A nanobody against a LytR/AlgR family response regulator

The target was a LytR/AlgR family transcription factor from Thermoanaerobacterium thermosaccharolyticum, possibly a single domain of it: MIRAIIAEDEDSLRREISRKVMGISDVKVEYITNEGKDLLNAILKVKPELAILDIKLPEMTGLEVVKNIRDLLPNTEIIFITSYEEYIKDAVRLYAADYIIKPINYERLFNKKEI

The starting binder was a nanobody of 126 residues: QVQLQESGGGLVQAGGSLTLSCAVSGLTSSTNAIGWFRQAPGKEREFVAAIRLSDDRTYYTDSVKGRFTISRDNAKNTVFLQMNSLKPEDTAVYYCAASEVNIFSDKVFEEEFGYWGQGTQVTVSS

Predicted complex (target, then binder):
């Protein structure tokens, strides 16, 4: 059982990601949020196996959240989903499992979950 | 397993009030929210109201704010939807639902709810 957290501030995209991930048989979505500070608190409390995060989130960016948790939760797999290419090097330095440019290729997302 | 049973539906005149009840059984520590959804004929089921069980924070769709109130009893086995100032457009089958997902947003979607009641009909006449 892979416990997942999803963070995305755009309502329709958050719904789409959540629906797709909830359809995966070995994955349980534990927490869904649209805000970076709430995301930080949720990750530290849940200690998930998987976090699927946008870079641009209100209050605290997805990169800032991962910087705060990376050393504390080295086993949490991080997948960034974003419109922006310029943060790829930062994501690599934070040991992100993937960095997906919108629009989302869900086959790529599901293959990374299996790794 | 969470089980949900709605009651309190019926026929009411516009401007009137009605209280729906949802009897909830099988609650676990994994149950994080109870909500109400409604489906009018020929339309998609839409979110109405929800209550988060950890802190009783409430969420409402815009069209019902100020008119509807979600609450629960002290034993936490019954969730209520008080519906005031009812309009014909509130006519629908109302469903009670439970979620095991923690949700922190103003928009709540039915995909986040895994357990559903049978529904109760509310009809608001002109």
């Amino acid at each position: 059982m892979i416990r997942a957290i999803i963070a995305e501030d755009e309502d329709s995209l958050r719904r789409e990601i959540s629906r797709k991930v909830m359809g995966i048989s070995d994955v349980k979505v534990e927490y869904i949020t649209n805000e970076g500070k709430d995301l930080l608190n949720a990750i530290l409390k849940v200690k998930p196996e998987l976090a699927i995060l946008d870079i641009k989130l209100p209050e605290m960016t997805g990169l800032e959240v991962v910087k705060n948790i990376r050393d504390l939760l080295p086993n949490t797999e991080i997948i960034f989903i974003t419109s922006y290419e310029e943060y790829i090097k930062d994501a690599v330095r934070l040991y992100a499992a993937d960095y997906i440019i919108k629009p989302i290729n869900y086959e790529r997302l599901f293959n990374k979950k299996e790794i | 397993q969470v089980q949900l049973q709605e009651s309190g539906g019926g026929l009411v005149q516009a401007g009137g009030s009605l209280t729906l009840s949802c009897a909830v059984s099988g609650l676990t520590s994994s149950t994080n929210a109870i909500g109400w959804f409604r489906q009018a004929p020929g339309k998609e089921r839409e979110f109405v109201a929800a209550i988060r069980l950890s802190d009783d924070r409430t969420y409402y769709t815009d069209s019902v704010k100020g008119r509807f109130t979600i609450s629960r009893d002290n034993a936490k086995n019954t969730v209520f939807l008080q519906m005031n100032s009812l309009k014909p457009e509130d006519t629908a089958v109302y469903y009670c639902a439970a979620s095991e997902v923690n949700i922190f947003s103003d928009k709540v979607f039915e995909e986040e709810f895994g357990y559903w009641g049978q529904g109760t009909q509310v009809t608001v006449s002109s």

The target site centred on a strand running from Lys28 to Thr33, with Glu30 in a short looped stretch, and continued through Asn34 and Glu35. One flanking helix carried Arg14, Arg15, Ser18 and Met22, and another carried Asp38, Ala42, Lys45 and Val46. Residues are numbered sequentially along each chain, without an antibody scheme, and edited residues are always the binder's, in CDR3 unless noted. Every structure and outcome here was computed, and none was measured.

The starting design was the first incumbent, the best design so far, against which variants were compared. It had no reliable pose, so its residues had no assignable contacts. The first variant changed Ile103 to Tyr and Phe109 to Ile. Predicted binding was weaker, and the placement remained too uncertain to show why.

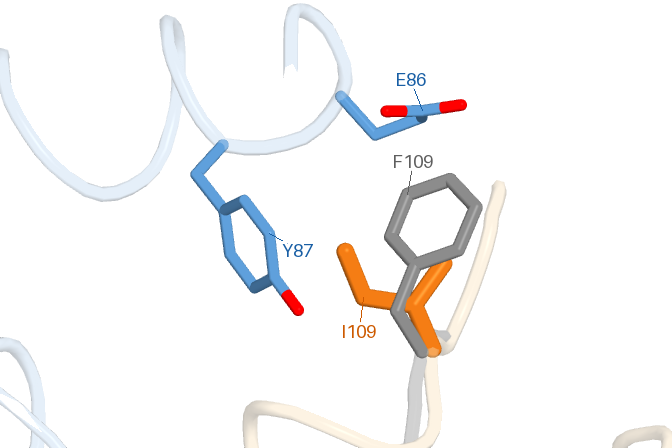
Phe109 to Ile near target Glu86 and Tyr87, with the old binder laid onto the new pose, the old side chain gray, the new one orange and target residues blue. In every panel, a dashed line is a polar contact in that particular model; a bond that most other predictions lack is treated as absent in the text.

Phe109 to Ile was then made alone. Computed binding went down, again without a dependable pose. The substitution was therefore unfavorable in itself, perhaps because a small branched side chain offers less surface than an aromatic ring.

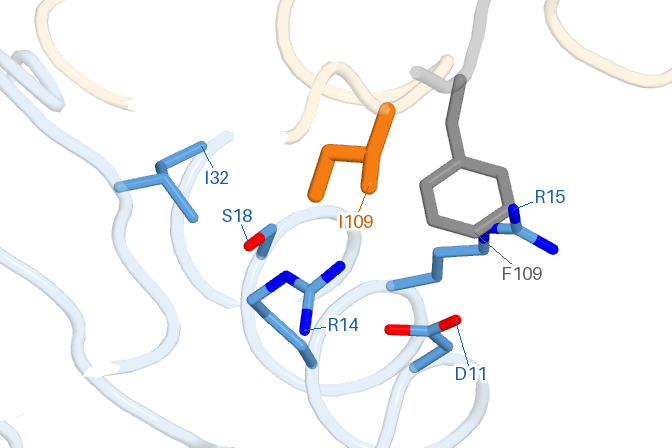
Phe109 to Ile, with target Arg14, Arg15, Ser18 and Ile32.

Another variant combined Asn102 to Pro with Glu112 to Gln. It gave weaker predicted binding. Proline restricts a loop and removes a backbone hydrogen-bond donor, but with the complex unresolved, neither edit could be blamed.

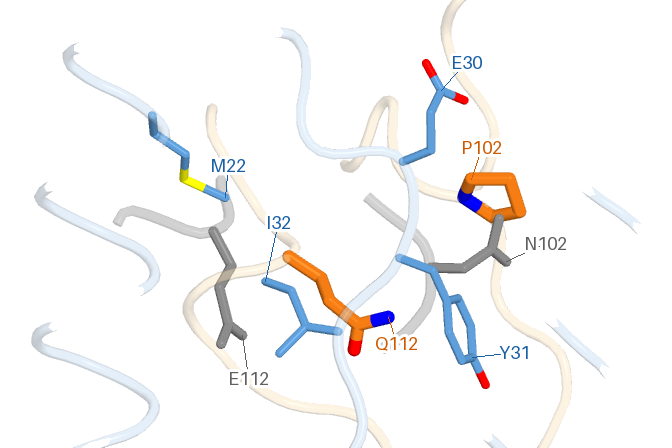
Asn102 to Pro and Glu112 to Gln, with target Met22, Glu30, Tyr31 and Ile32.

Val101 to Tyr and Asn102 to Arg put larger side chains at adjacent positions. Computed binding fell, and there were no trustworthy contacts to explain the loss.

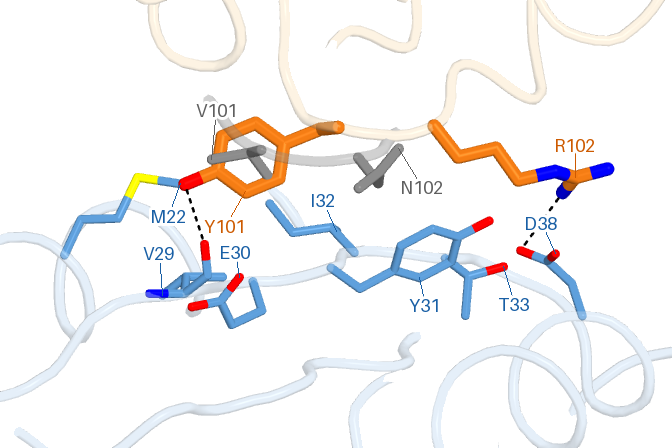
Val101 to Tyr and Asn102 to Arg, with target Met22, Val29 to Thr33, and Asp38.

Asn102 to Pro and Glu112 to Gln were tried again, now with Ile34 to Met in the binder's CDR1. Predicted binding was weaker than the incumbent's here too. The methionine did not rescue the pair, and the pose stayed uncertain.

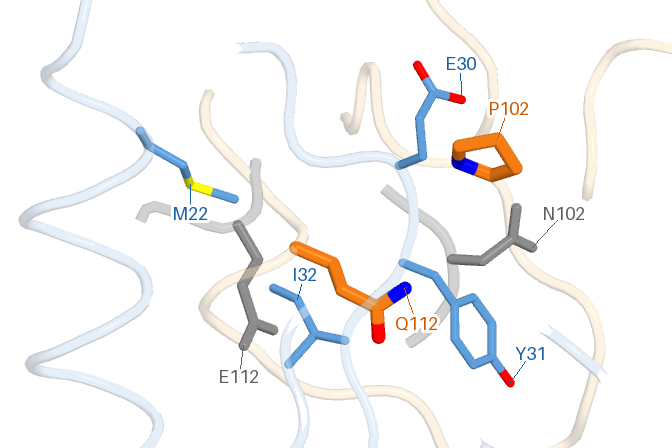
Asn102 to Pro and Glu112 to Gln, with target Met22, Glu30, Tyr31 and Ile32.

Phe104 to Asn exchanged an aromatic ring for a small amide. Computed binding was essentially unchanged, and the starting design stayed in place. Since neither version docked convincingly, the result said little about the ring's value in a formed interface.

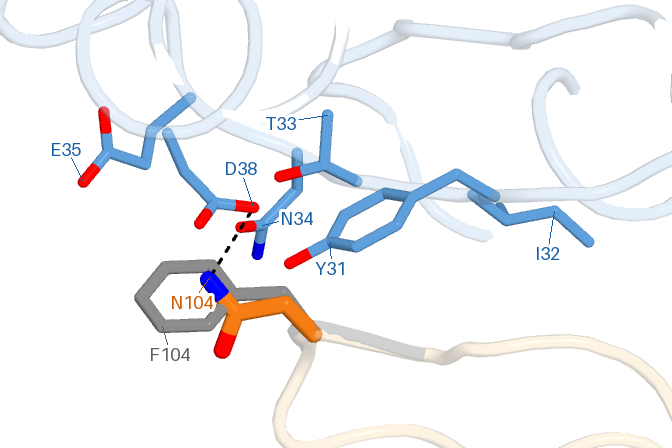
Phe104 to Asn, with target Tyr31 to Glu35, and Asp38.

The next variant changed Val101 to Leu, Phe109 to Tyr and Glu112 to Ser. Predicted binding was far stronger, a well-defined complex appeared, and this became the incumbent. Leu101 lay against target Met22, Val29, Glu30, Tyr31 and Ile32. Tyr109 rested on target Arg14, Ile32, Thr33 and Asn34, hydrogen bonding to the backbone and side chain of Asn34, while Ser112 only grazed Ile32. Leucine's longer reach may have filled a largely nonpolar patch, and serine may have relieved crowding or excess charge, but the contributions could not be separated.

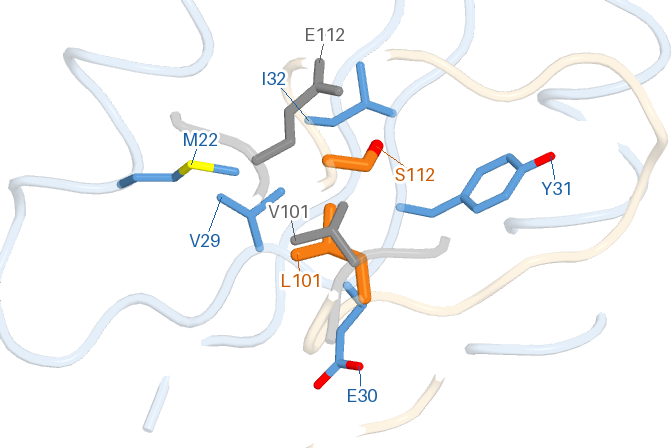
Val101 to Leu and Glu112 to Ser, with target Met22 and Val29 to Ile32.

Glu100 to Phe altered a residue whose backbone hydrogen bonded to target Lys28. Computed binding dropped sharply, and the defined pose was lost. A backbone bond could in principle survive substitution, so the contacts did not fully explain this. The acid may have complemented the lysine's charge, or the ring may have disturbed the loop.

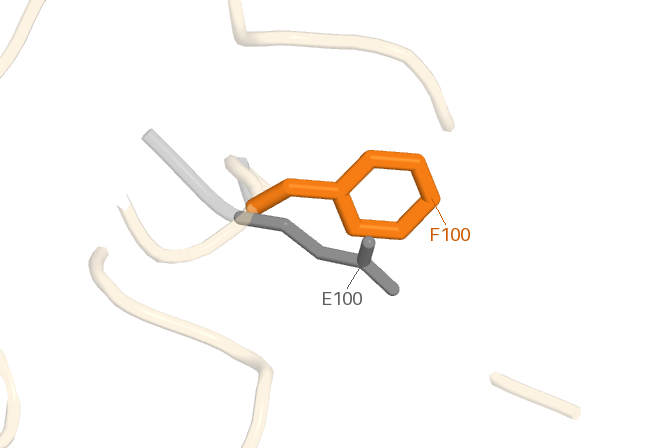
Glu100 to Phe, with the variant laid onto the earlier design's pose and no target residue close enough to be drawn.

Asn102 to Gln lengthened a side chain that hydrogen bonded to both the backbone and side chain of target Glu30, alongside a bond between the two backbones. Predicted binding stayed about the same, and the incumbent kept Asn102. Gln102 retained only the backbone-to-backbone bond, suggesting that this pairing mattered more than the side-chain bonds.

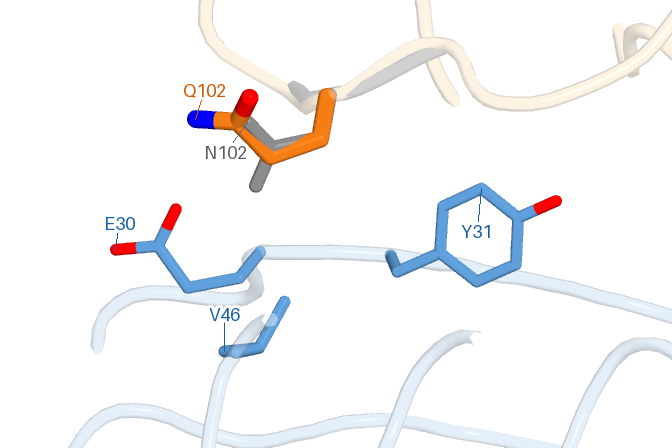
Asn102 to Gln, with target Glu30, Tyr31 and Val46.

Glu111 to Ile replaced an acid that formed salt bridges with target Arg14 and Arg15 and lay against Arg15, Ser18 and Ile32. Computed binding went up, and the edit was carried forward. Ile111 packed against Arg15 and Ser18, with the salt bridges gone. A carboxylate pays to shed water as it enters an interface, and those bridges may not have repaid the cost. Isoleucine avoids that penalty and can lie along the hydrocarbon stem of an arginine.

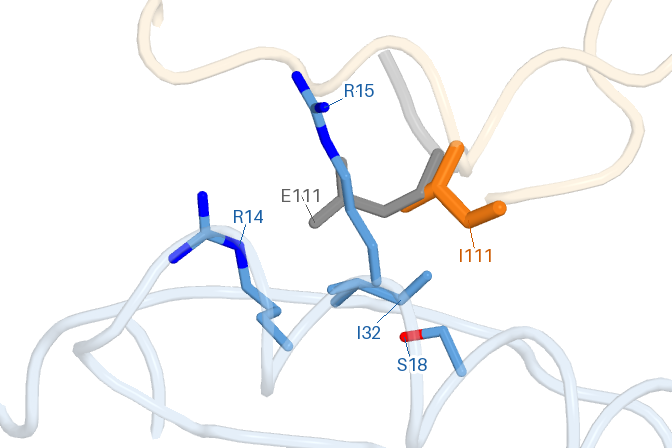
Glu111 to Ile, with target Arg14, Arg15, Ser18 and Ile32.

Leu101 to Ile, Lys107 to Pro and Ser112 to Gly came together. The leucine had covered target Met22 and Val29 to Ile32, the lysine had brushed Asn34 and Glu35, and the serine had brushed Ile32. Predicted binding was much weaker, with no reliable placement. Branching nearer the backbone may have spoiled the fit at 101, although proline and glycine could also have reshaped the loop.

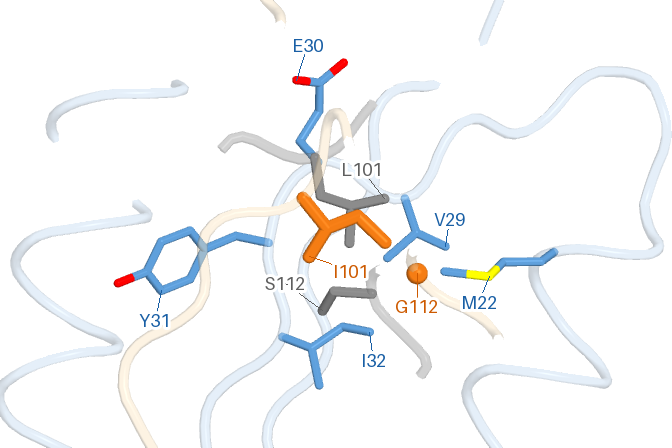
Leu101 to Ile and Ser112 to Gly, with target Met22 and Val29 to Ile32.

Glu100 to Tyr was paired with Ile111 to Val, altering the residue bonded to target Lys28 and the one resting on Arg15 and Ser18. Computed binding fell steeply, and the complex became uncertain. The resemblance to the phenylalanine result pointed toward the ring at 100, though the shorter valine might also have contributed.

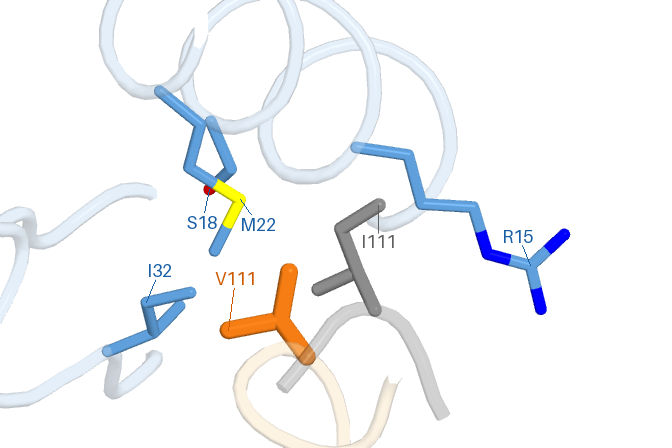
Ile111 to Val, with the variant laid onto the earlier design's pose near target Arg15, Ser18, Met22 and Ile32.

Ile103 to Val trimmed a residue in slight contact with target Tyr31. With it, Tyr109 to Phe removed the hydroxyl from a ring that lay on target Arg14, Ile32, Thr33 and Asn34, at a position hydrogen bonded to Asn34. Predicted binding was stronger, and both edits entered the incumbent. Val103 still only skimmed Tyr31, and Phe109 kept the same packing partners without the hydrogen bond. The binder's unedited Ser105 gained hydrogen bonds to target Tyr31 and Asp38. The loop had probably settled a little differently, though which edit was responsible remained open.

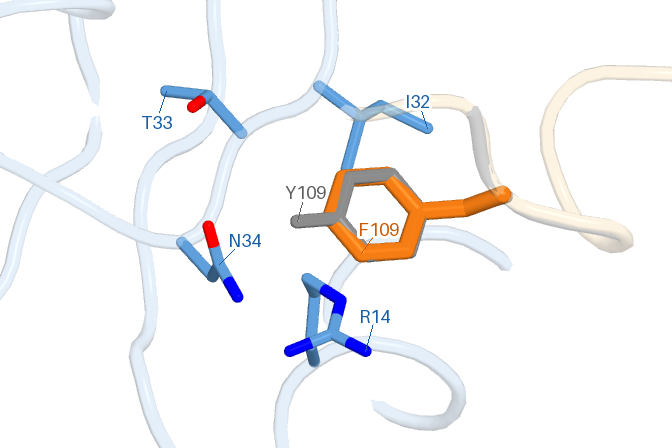
Tyr109 to Phe, with target Arg14, Ile32, Thr33 and Asn34.

A further variant made Phe104 to Met, Phe109 to Tyr and Ser112 to Asn. Phe104 had nestled among target Tyr31, Ala42, Lys45 and Val46, Phe109 had covered Arg14 and Ile32 to Asn34, and Ser112 had lightly touched Ile32. Computed binding went far down, leaving no dependable pose. Tyrosine at 109 had already been compatible with docking, so the likelier causes were the loss of the flat ring at 104 or the larger residue at 112.

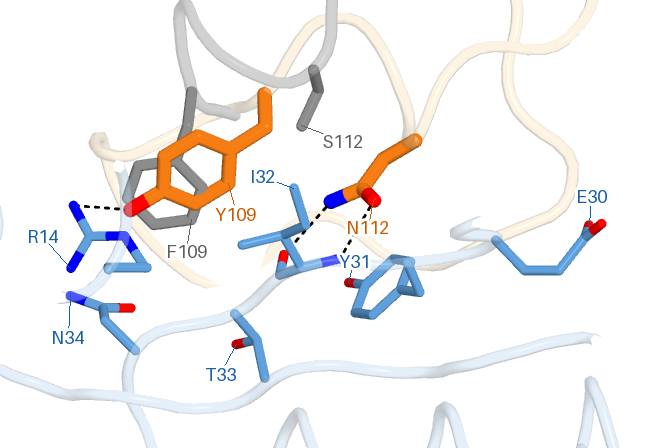
Phe109 to Tyr and Ser112 to Asn, with target Arg14 and Glu30 to Asn34.

Leu101 to Ile, Phe104 to Val and Lys107 to Gln altered the residues lying, respectively, on the target's Met22 patch, between Tyr31 and the Ala42 helix, and against Glu35. The result was far weaker predicted binding and an unresolved complex. Two nonpolar contacts had been reshaped and a positive charge removed from beside an acid, any of which might have been costly.

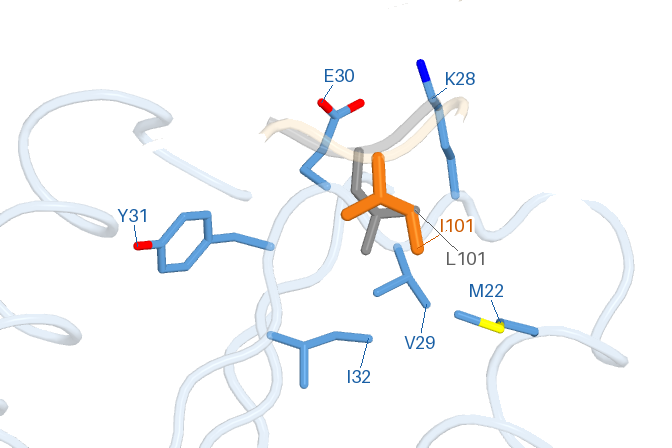
Leu101 to Ile, with target Met22 and Lys28 to Ile32.

Ser105 to Thr added a methyl group to the residue that hydrogen bonded to target Tyr31 and Asp38. Computed binding declined greatly. Thr105 kept the bond to Tyr31 but lost the one to Asp38. The methyl probably kept the hydroxyl from reaching both partners, a sign of tight geometric demands at this position.

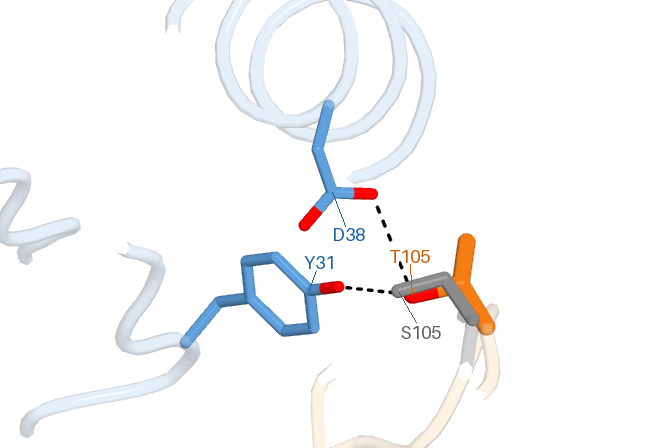
Ser105 to Thr, with target Tyr31 and Asp38.

Val103 to Gly, Ser105 to Asp and Ser112 to Leu changed a light contact with target Tyr31, the hydrogen bonds to Tyr31 and Asp38, and a light contact with Ile32. Predicted binding was much weaker, and no credible pose remained. Aspartate at 105 would have faced the like charge of Asp38, a plausible cause, although a looser backbone at 103 or added bulk at 112 could have shared in the loss.

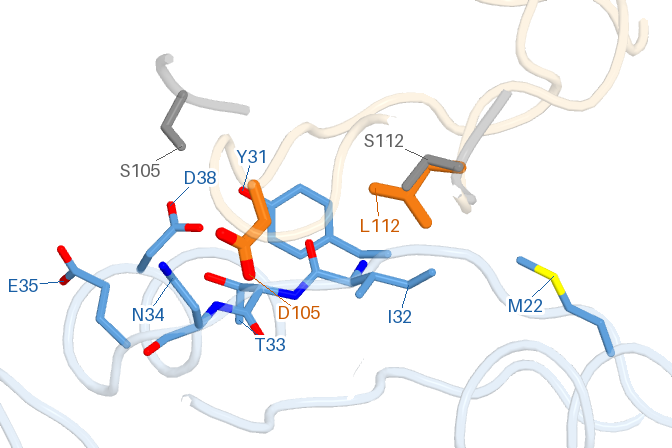
Ser105 to Asp and Ser112 to Leu, with the variant laid onto the earlier design's pose near target Met22, Tyr31 to Glu35, and Asp38.

The best design overall carried Val101 to Leu, Ile103 to Val, Glu111 to Ile and Glu112 to Ser, with position 109 back at phenylalanine. Its interface was confidently modelled, and its predicted binding was far stronger than the start's: QVQLQESGGGLVQAGGSLTLSCAVSGLTSSTNAIGWFRQAPGKEREFVAAIRLSDDRTYYTDSVKGRFTISRDNAKNTVFLQMNSLKPEDTAVYYCAASELNVFSDKVFEISFGYWGQGTQVTVSS

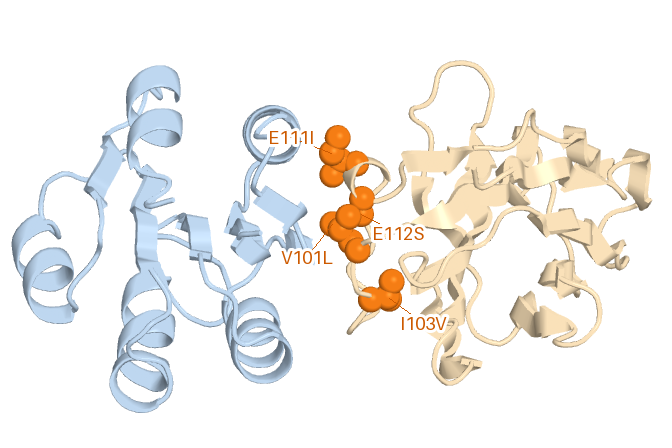
The final complex, with the target pale blue, the binder pale orange and side chains that differ from the start as orange spheres.

The predictions favored a CDR3 laid along the target's strand, with nonpolar side chains covering the surfaces beside it. These were leucine at 101 against Met22 and Val29 to Ile32, phenylalanine at 104 between Tyr31 and the Ala42 helix, an aromatic ring at 109 over Arg14 and Ile32 to Asn34, and isoleucine at 111 against Arg15 and Ser18. The favored polar residues were glutamate at 100 by Lys28, asparagine or glutamine at 102 with its backbone paired to Glu30, and serine at 105 reaching Tyr31 and Asp38. Binder Lys107 lay against target Glu35, and the small Val103 and Ser112 sat at the margins. Binder Glu110 and framework Glu44 formed salt bridges with target Arg15, although Glu44 also approached the like charge of Asp11, and neither was varied.

The clearest things to avoid, according to the predictions, were an aromatic ring at 100, threonine at 105, isoleucine at 109 and a return to glutamate at 111, even with its salt bridges. Isoleucine at 101, proline at 102, aspartate at 105 and nonaromatic residues at 104 in the docked loop also accompanied weaker computed binding, but only in combination with other edits.